The starting design is an 84-residue minibinder that sets two strands, a helix and nearby loops against its target, a translation elongation factor EFTu/EF1A C-terminal domain-containing protein from the Chryseobacterium group. All structures and binding outcomes here are computed predictions, with no experimental measurements behind them.

Target sequence: MKQPSHFKALINYYSTEKGGLVSPISTGFRAAFQFPFELQTYIGVHIFEEEDLIFPGDSATLDIALINADSFLDKLYTGMDFEISDNSGIIANGIITNVYS

Starting design: DILEELKEKGYKIEIEIEIEPPGPFGPRFAEVTFWVEINGELKEVDVEILLPPDEYEEDDDYDELYELFFKKAEKAVKKYIERQ

Structure prediction before any mutation:
Amino acid sequence: MKQPSHFKALINYYSTEKGGLVSPISTGFRAAFQFPFELQTYIGVHIFEEEDLIFPGDSATLDIALINADSFLDKLYTGMDFEISDNSGIIANGIITNVYS
Amino acid sequence: DILEELKEKGYKIEIEIEIEPPGPFGPRFAEVTFWVEINGELKEVDVEILLPPDEYEEDDDYDELYELFFKKAEKAVKKYIERQ
């Protein structure tokens, strides 16, 4: 079953020189989201126009679908900050601009 | 057609696609690596490409899925070149 998007966010991806992304990402990119005051991370799927790429150092507004986050969804709010990480470290920061029901 | 247009402009391009095993539900994914020679320098790019559930049939075989992913990979190559 396709998981619906849970929120829209403005995300700033760090450049490769700053230890961020090393390659561009396409829609469907999966990485770990860390929210304030929450110990558990959640895998989030990046959802945006399929013919677009997001390059290291870019900022973009896009949709996120969290995996296995049902118990956390009620805590999301517009203006909430978060970080995104992969195996190499923190690759981006963002802020929620819209929460979907 | 996208790849042919880029090659006519002089780009040397190679694309490799490794389709991930299916999950229990939802979209399919492929690990795509492409190489583009730009100004005598070879650029290697690795991206994960998503195929939504409404864009394929459950009984599509490997070749059919490969063609679908290849179309998406060509668009990614074009976008990469445009940014360079």
């Amino acid at each position: 079953m396709k998981q619906p998007s849970h929120f829209k966010a403005l995300i700033n991806y760090y450049s490769t020189e700053k230890g961020g992304l090393v390659s561009p990402i396409s829609t469907g990119f999966r990485a770990a989201f860390q929210f304030p005051f929450e110990l558990q991370t959640y895998i989030g799927v990046h959802i945006f126009e399929e013919e677009d790429l997001i390059f290291p150092g870019d900022s973009a507004t896009l949709d996120i679908a969290l995996i296995n986050a049902d118990s956390f969804l009620d805590k999301l709010y517009t203006g909430m900050d978060f970080e995104i990480s992969d195996n190499s470290g923190i690759i981006a920061n963002g802020i929620i601009t819209n929460v979907y029901s | 057609d996208i790849l042919e247009e880029l090659k006519e402009k002089g780009y040397k391009i190679e694309i490799e696609i490794e389709i991930e095993p299916p999950g229990p539900f939802g979209p399919r994914f492929a690990e795509v690596t492409f190489w583009v020679e730009i100004n005598g320098e070879l650029k290697e790019v690795d991206v994960e490409i998503l195929l939504p559930p409404d864009e394929y049939e459950e009984d599509d075989d490997y070749d059919e899925l490969y063609e679908l992913f290849f179309k998406k990979a060509e668009k990614a190559v074009k976008k990469y070149i445009e940014r360079q």

The binder's third strand runs along target Pro24, Ser26 and Gly28, while its Glu20, Phe29 and Glu48 gather around target Arg30. Its second helix covers target Leu53 and Phe55 and forms salt bridges with nearby acidic residues. Each candidate alters the working design, meaning the best one so far.

What does isoleucine in place of Val47, on the third strand, do?

Result: It gives a far better predicted binder, which becomes the working design. Valine only grazes target Pro24 and Ser26, and isoleucine only grazes Pro24, so the contacts do not explain the gain.

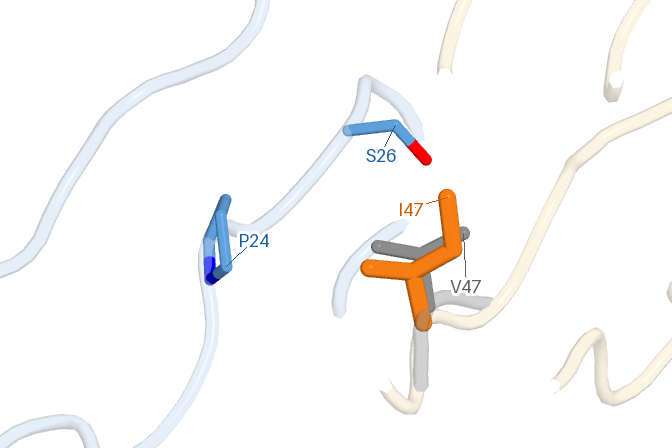
Isoleucine (orange) in place of Val47 (gray), with target Pro24 and Ser26 in blue. Only one of the repeated predictions is pictured each time, with dashes for its possible hydrogen bonds; only those that persist from model to model count as bonds in the text.

How does phenylalanine in place of Glu48, on the same strand, fare?

Result: This candidate is inferior by the score and is dropped. The backbone hydrogen bond to target Ser26 survives, but an uncharged ring cannot keep the salt bridge with target Arg30, which probably explains the decline.

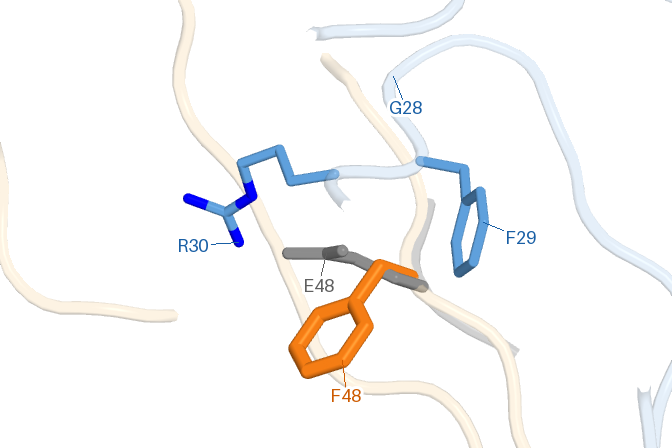
Phenylalanine in place of Glu48, with target Gly28, Phe29 and Arg30.

What follows from leucine in place of Val45, also on the third strand?

Result: The design is far less likely to bind, by the model, so valine stays. Valine rests against target Pro24, whereas leucine only brushes it and Ser23. A new contact between binder Phe25 and target Ile67 does not compensate.

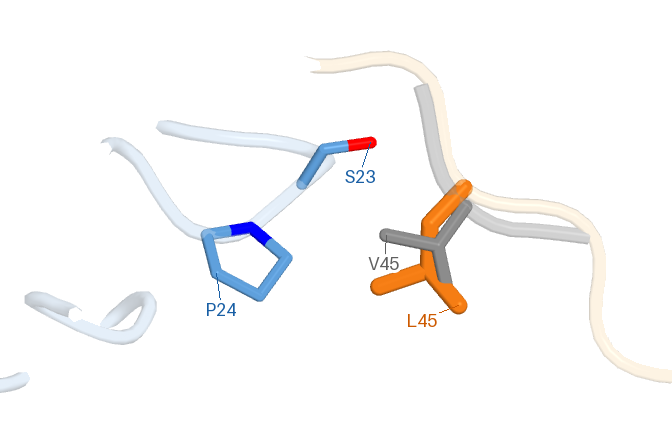
Leucine in place of Val45, beside target Ser23 and Pro24.

Does glutamine in place of Leu50, further along that strand, matter?

Result: It is predicted to be harmless, though no improvement, and leucine stays. Both side chains lie against target Gly28, suggesting that this spot tolerates a polar residue.

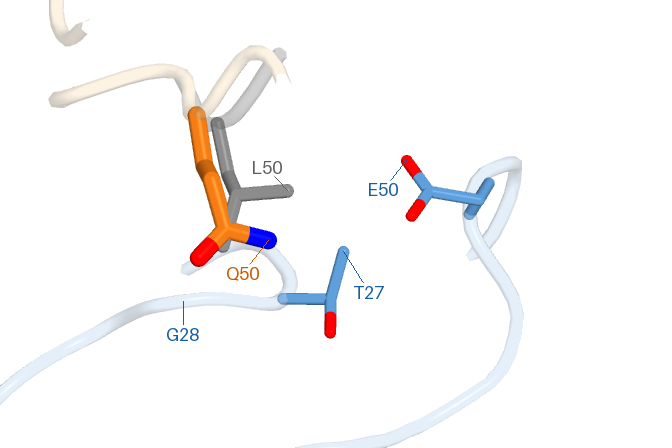
Glutamine in place of Leu50, near target Thr27, Gly28 and Glu50.

What about leucine in place of Ala76, on the second helix?

Result: This is a better predicted binder, and the substitution is carried forward. Alanine hardly reaches target Leu53, while leucine packs against target Ser26, Asp52 and Leu53, plausibly filling spare room. Other contacts shift too: binder Glu31 gains a salt bridge with target Arg30, and binder Lys72 loses one with target Glu50.

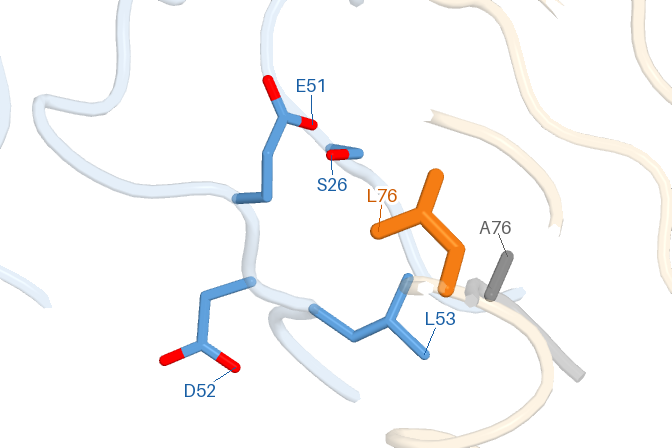
Leucine in place of Ala76, with target Ser26, Glu51, Asp52 and Leu53.

How does the design respond to tryptophan in place of Ile49, on the third strand?

Result: The substitution is predicted to be very harmful and is not kept. Isoleucine lightly touches target Ser26, Thr27 and Gly28; tryptophan presses on Thr27. Its bulk may displace neighbours, since binder Glu20 loses its salt bridge with target Arg30 and binder Phe29 parts from target Val45.

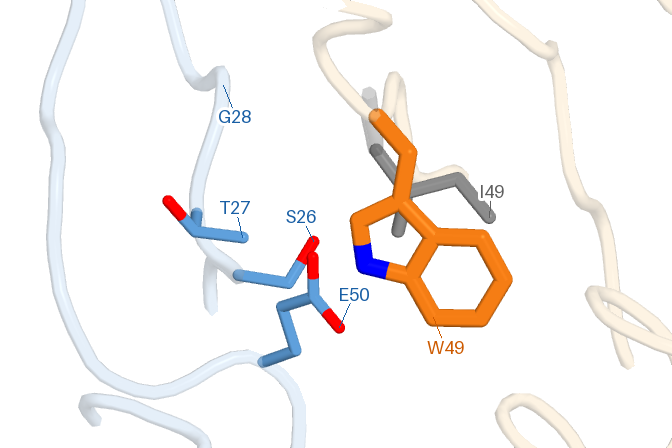
Tryptophan in place of Ile49, with target Ser26, Thr27, Gly28 and Glu50.

What happens with leucine in place of Glu20, in a loop?

Result: A far poorer predicted binder emerges, so glutamate stays. Glutamate pairs with target Arg30, while leucine finds no lasting partner on the target. Binder Glu31 also loses its bridge to Arg30, suggesting that Glu20 supports a wider network of charges.

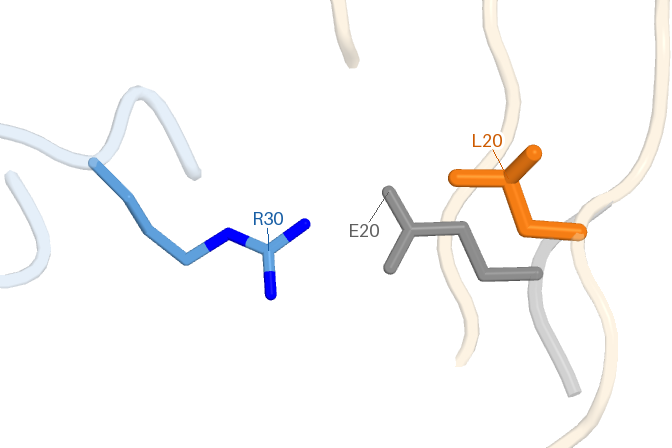
Leucine in place of Glu20, near target Arg30.

With binder Leu76 now present, how does leucine in place of Val45 fare?

Result: By the score it is inferior, and valine again stays. This time leucine keeps the packing on target Pro24, so losing that contact cannot explain both outcomes. Valine's compact shape, branched close to the backbone, may simply suit this strand position better.

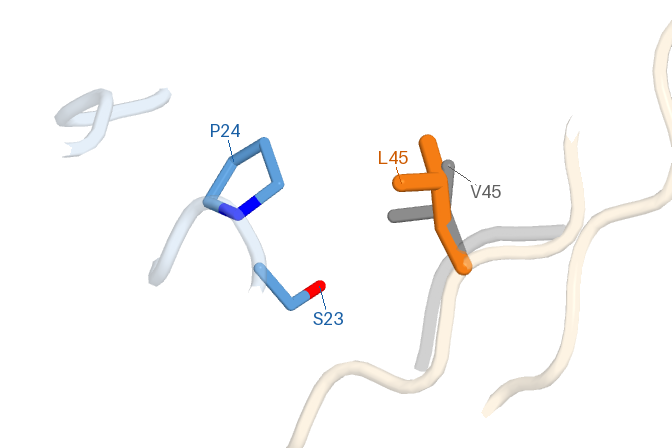
Leucine in place of Val45, with target Ser23 and Pro24.

What is the effect of serine in place of Asp46, on the third strand?

Result: The candidate is about level by the score, and aspartate remains. A backbone hydrogen bond to target Ser23 gives way to faint contact with Ser23 and Pro24. Binder Glu48 regains a backbone hydrogen bond to target Ser26, which may offset the loss.

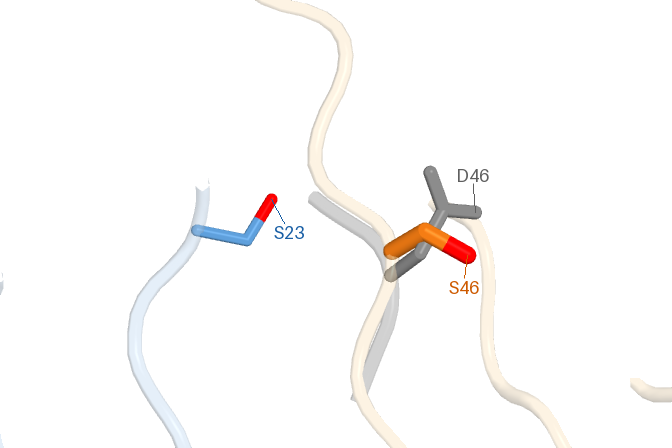
Serine in place of Asp46, beside target Ser23.

How does phenylalanine in place of Tyr80, on the second helix, compare?

Result: It is about as likely to bind, by the model, and tyrosine is retained. Either ring sits against target Pro24 and Phe55, so the hydroxyl appears to add little.

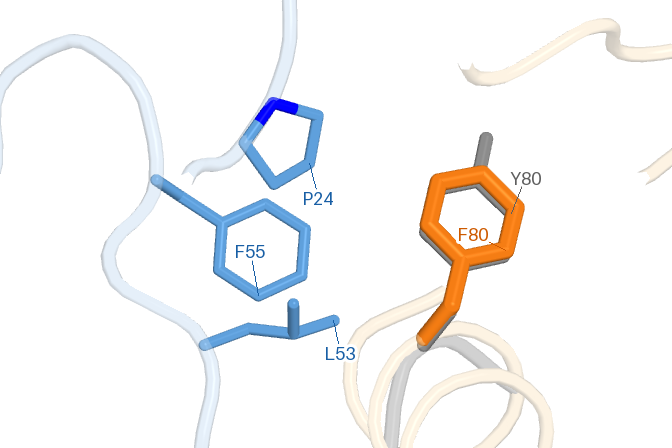
Phenylalanine in place of Tyr80, with target Pro24, Leu53 and Phe55.

And tyrosine in place of the binder's Phe29, on the second strand?

Result: This makes a poorer predicted binder and is set aside. The ring still meets target Gly28 and Arg30 but loses target Val45, and binder Glu31 and Glu48 each lose an interaction with Arg30. The added hydroxyl may fit badly among these neighbours.

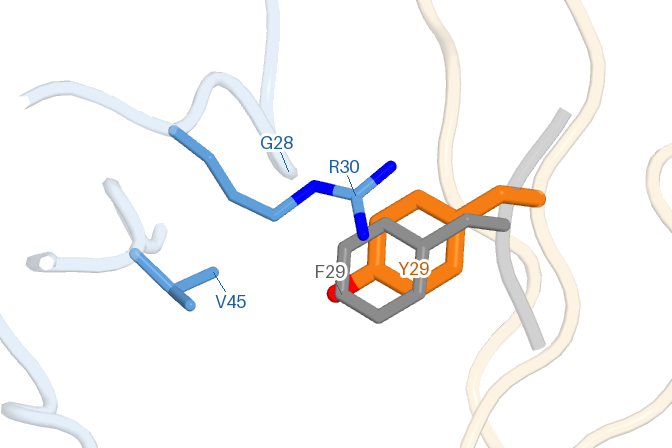
Tyrosine in place of binder Phe29, with target Gly28, Arg30 and Val45.

What does lysine in place of Glu31, on the same strand, do?

Result: The charge reversal is predicted to be harmless, and the working design is unchanged. Glutamate's salt bridge with target Arg30 disappears, and lysine makes no stable target contact. That bridge seems dispensable, perhaps because binder Glu20 and Glu48 still engage the arginine.

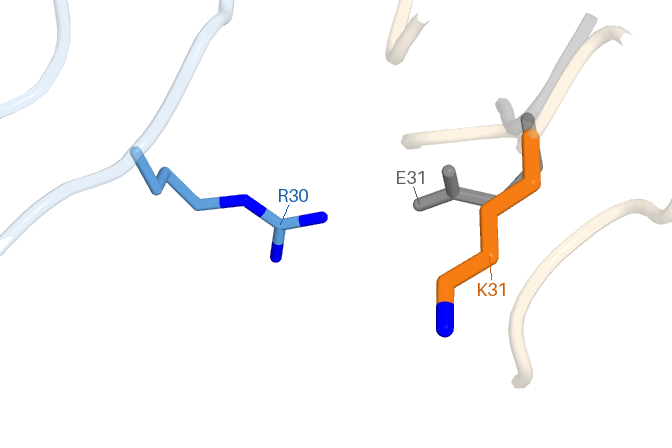
Lysine in place of Glu31, near target Arg30.

What comes of phenylalanine in place of Pro27, in a loop?

Result: The candidate is superior by the score and becomes the working design. Proline contacts target Gln3, whereas phenylalanine reaches target Pro4, Val45 and Ile47. Nearby, binder Pro24 gains target Ile67, and binder Phe25 gains target Pro4 and Ala65. Covering this nonpolar patch probably accounts for the improvement.

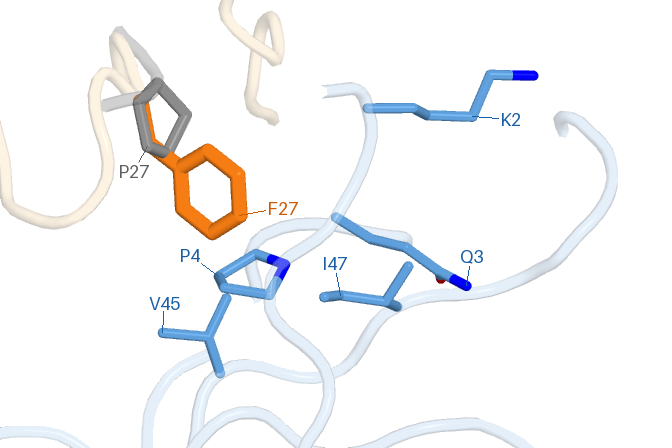
Phenylalanine in place of Pro27, with target Lys2, Gln3, Pro4, Val45 and Ile47.

How does tyrosine in place of Phe25, in that loop, perform?

Result: It is a comparable predicted binder, and phenylalanine stays. Phenylalanine lies against target Pro4, Ala65, Leu66 and Ile67. Tyrosine keeps only the Pro4 packing but hydrogen bonds to the Leu66 backbone, apparently an even trade.

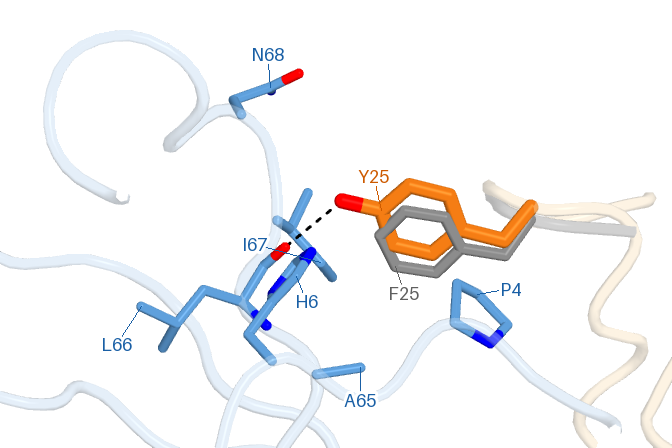
Tyrosine in place of Phe25, with target Pro4, His6, Ala65, Leu66, Ile67 and Asn68.

What about leucine in place of the binder's Ile47, on the third strand?

Result: The substitution is predicted to be neutral, so isoleucine is kept. Isoleucine skims target Ser23, Pro24 and Leu53, while leucine settles against target Ile25 and Leu53. Closer contact evidently need not improve the prediction.

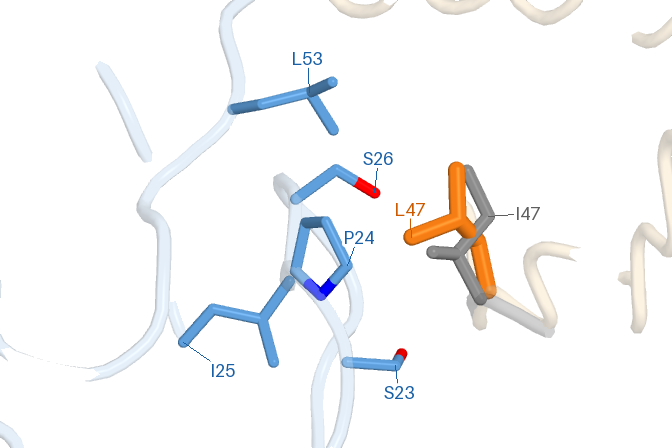
Leucine in place of binder Ile47, with target Ser23, Pro24, Ile25, Ser26 and Leu53.

What follows from proline in place of Glu48, next along the strand?

Result: By the model, this candidate is less likely to bind, and glutamate stays. Proline packs against target Gly28 and Phe29 and has a backbone hydrogen bond to target Ser26, but it gives up both the salt bridge with target Arg30 and the hydrogen bond to that residue's backbone. As with phenylalanine here, the missing acidic group is the likely cause.

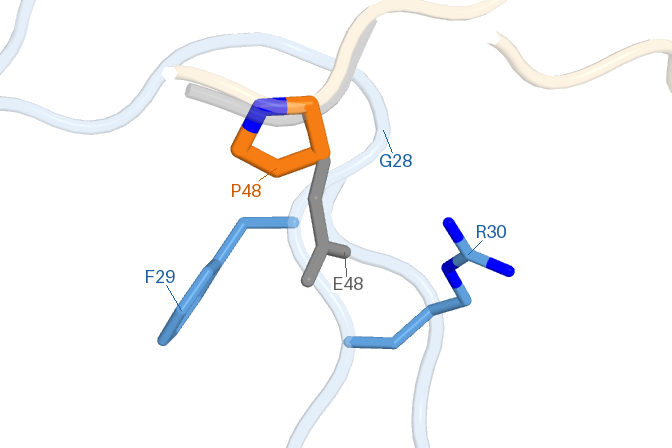
Proline in place of Glu48, with target Gly28, Phe29 and Arg30.

The best design of the series carries Ile47, Leu76 and Phe27. It is a far better predicted binder than the start, and its interface is modelled with confidence.

Final design: DILEELKEKGYKIEIEIEIEPPGPFGFRFAEVTFWVEINGELKEVDIEILLPPDEYEEDDDYDELYELFFKKAEKLVKKYIERQ

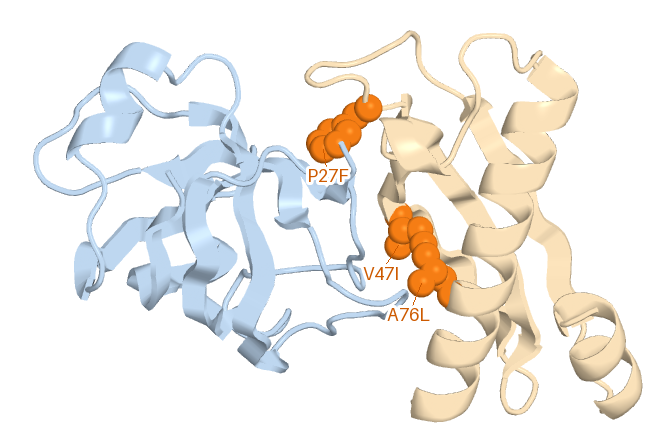
The final complex, with the target pale blue, the binder pale orange and the side chains that differ from the start as orange spheres.

Against this target, the predictions favor glutamates at binder positions 20 and 48 to pair with target Arg30, with phenylalanine at 29 alongside. They also favor nonpolar coverage: aromatic rings at binder positions 25 and 27 for the patch around target Pro4, and leucine at 76 against target Leu53. Either tyrosine or phenylalanine serves at position 80, over target Pro24 and Phe55. On the binder's third strand, they prefer valine at 45, isoleucine or leucine at 47, and isoleucine at 49, while positions 31, 46 and 50 of the binder tolerate the alternatives tried. The changes they disfavor are removing the acid at 20 or 48, adding a hydroxyl at 29, and enlarging 45 to leucine or 49 to tryptophan.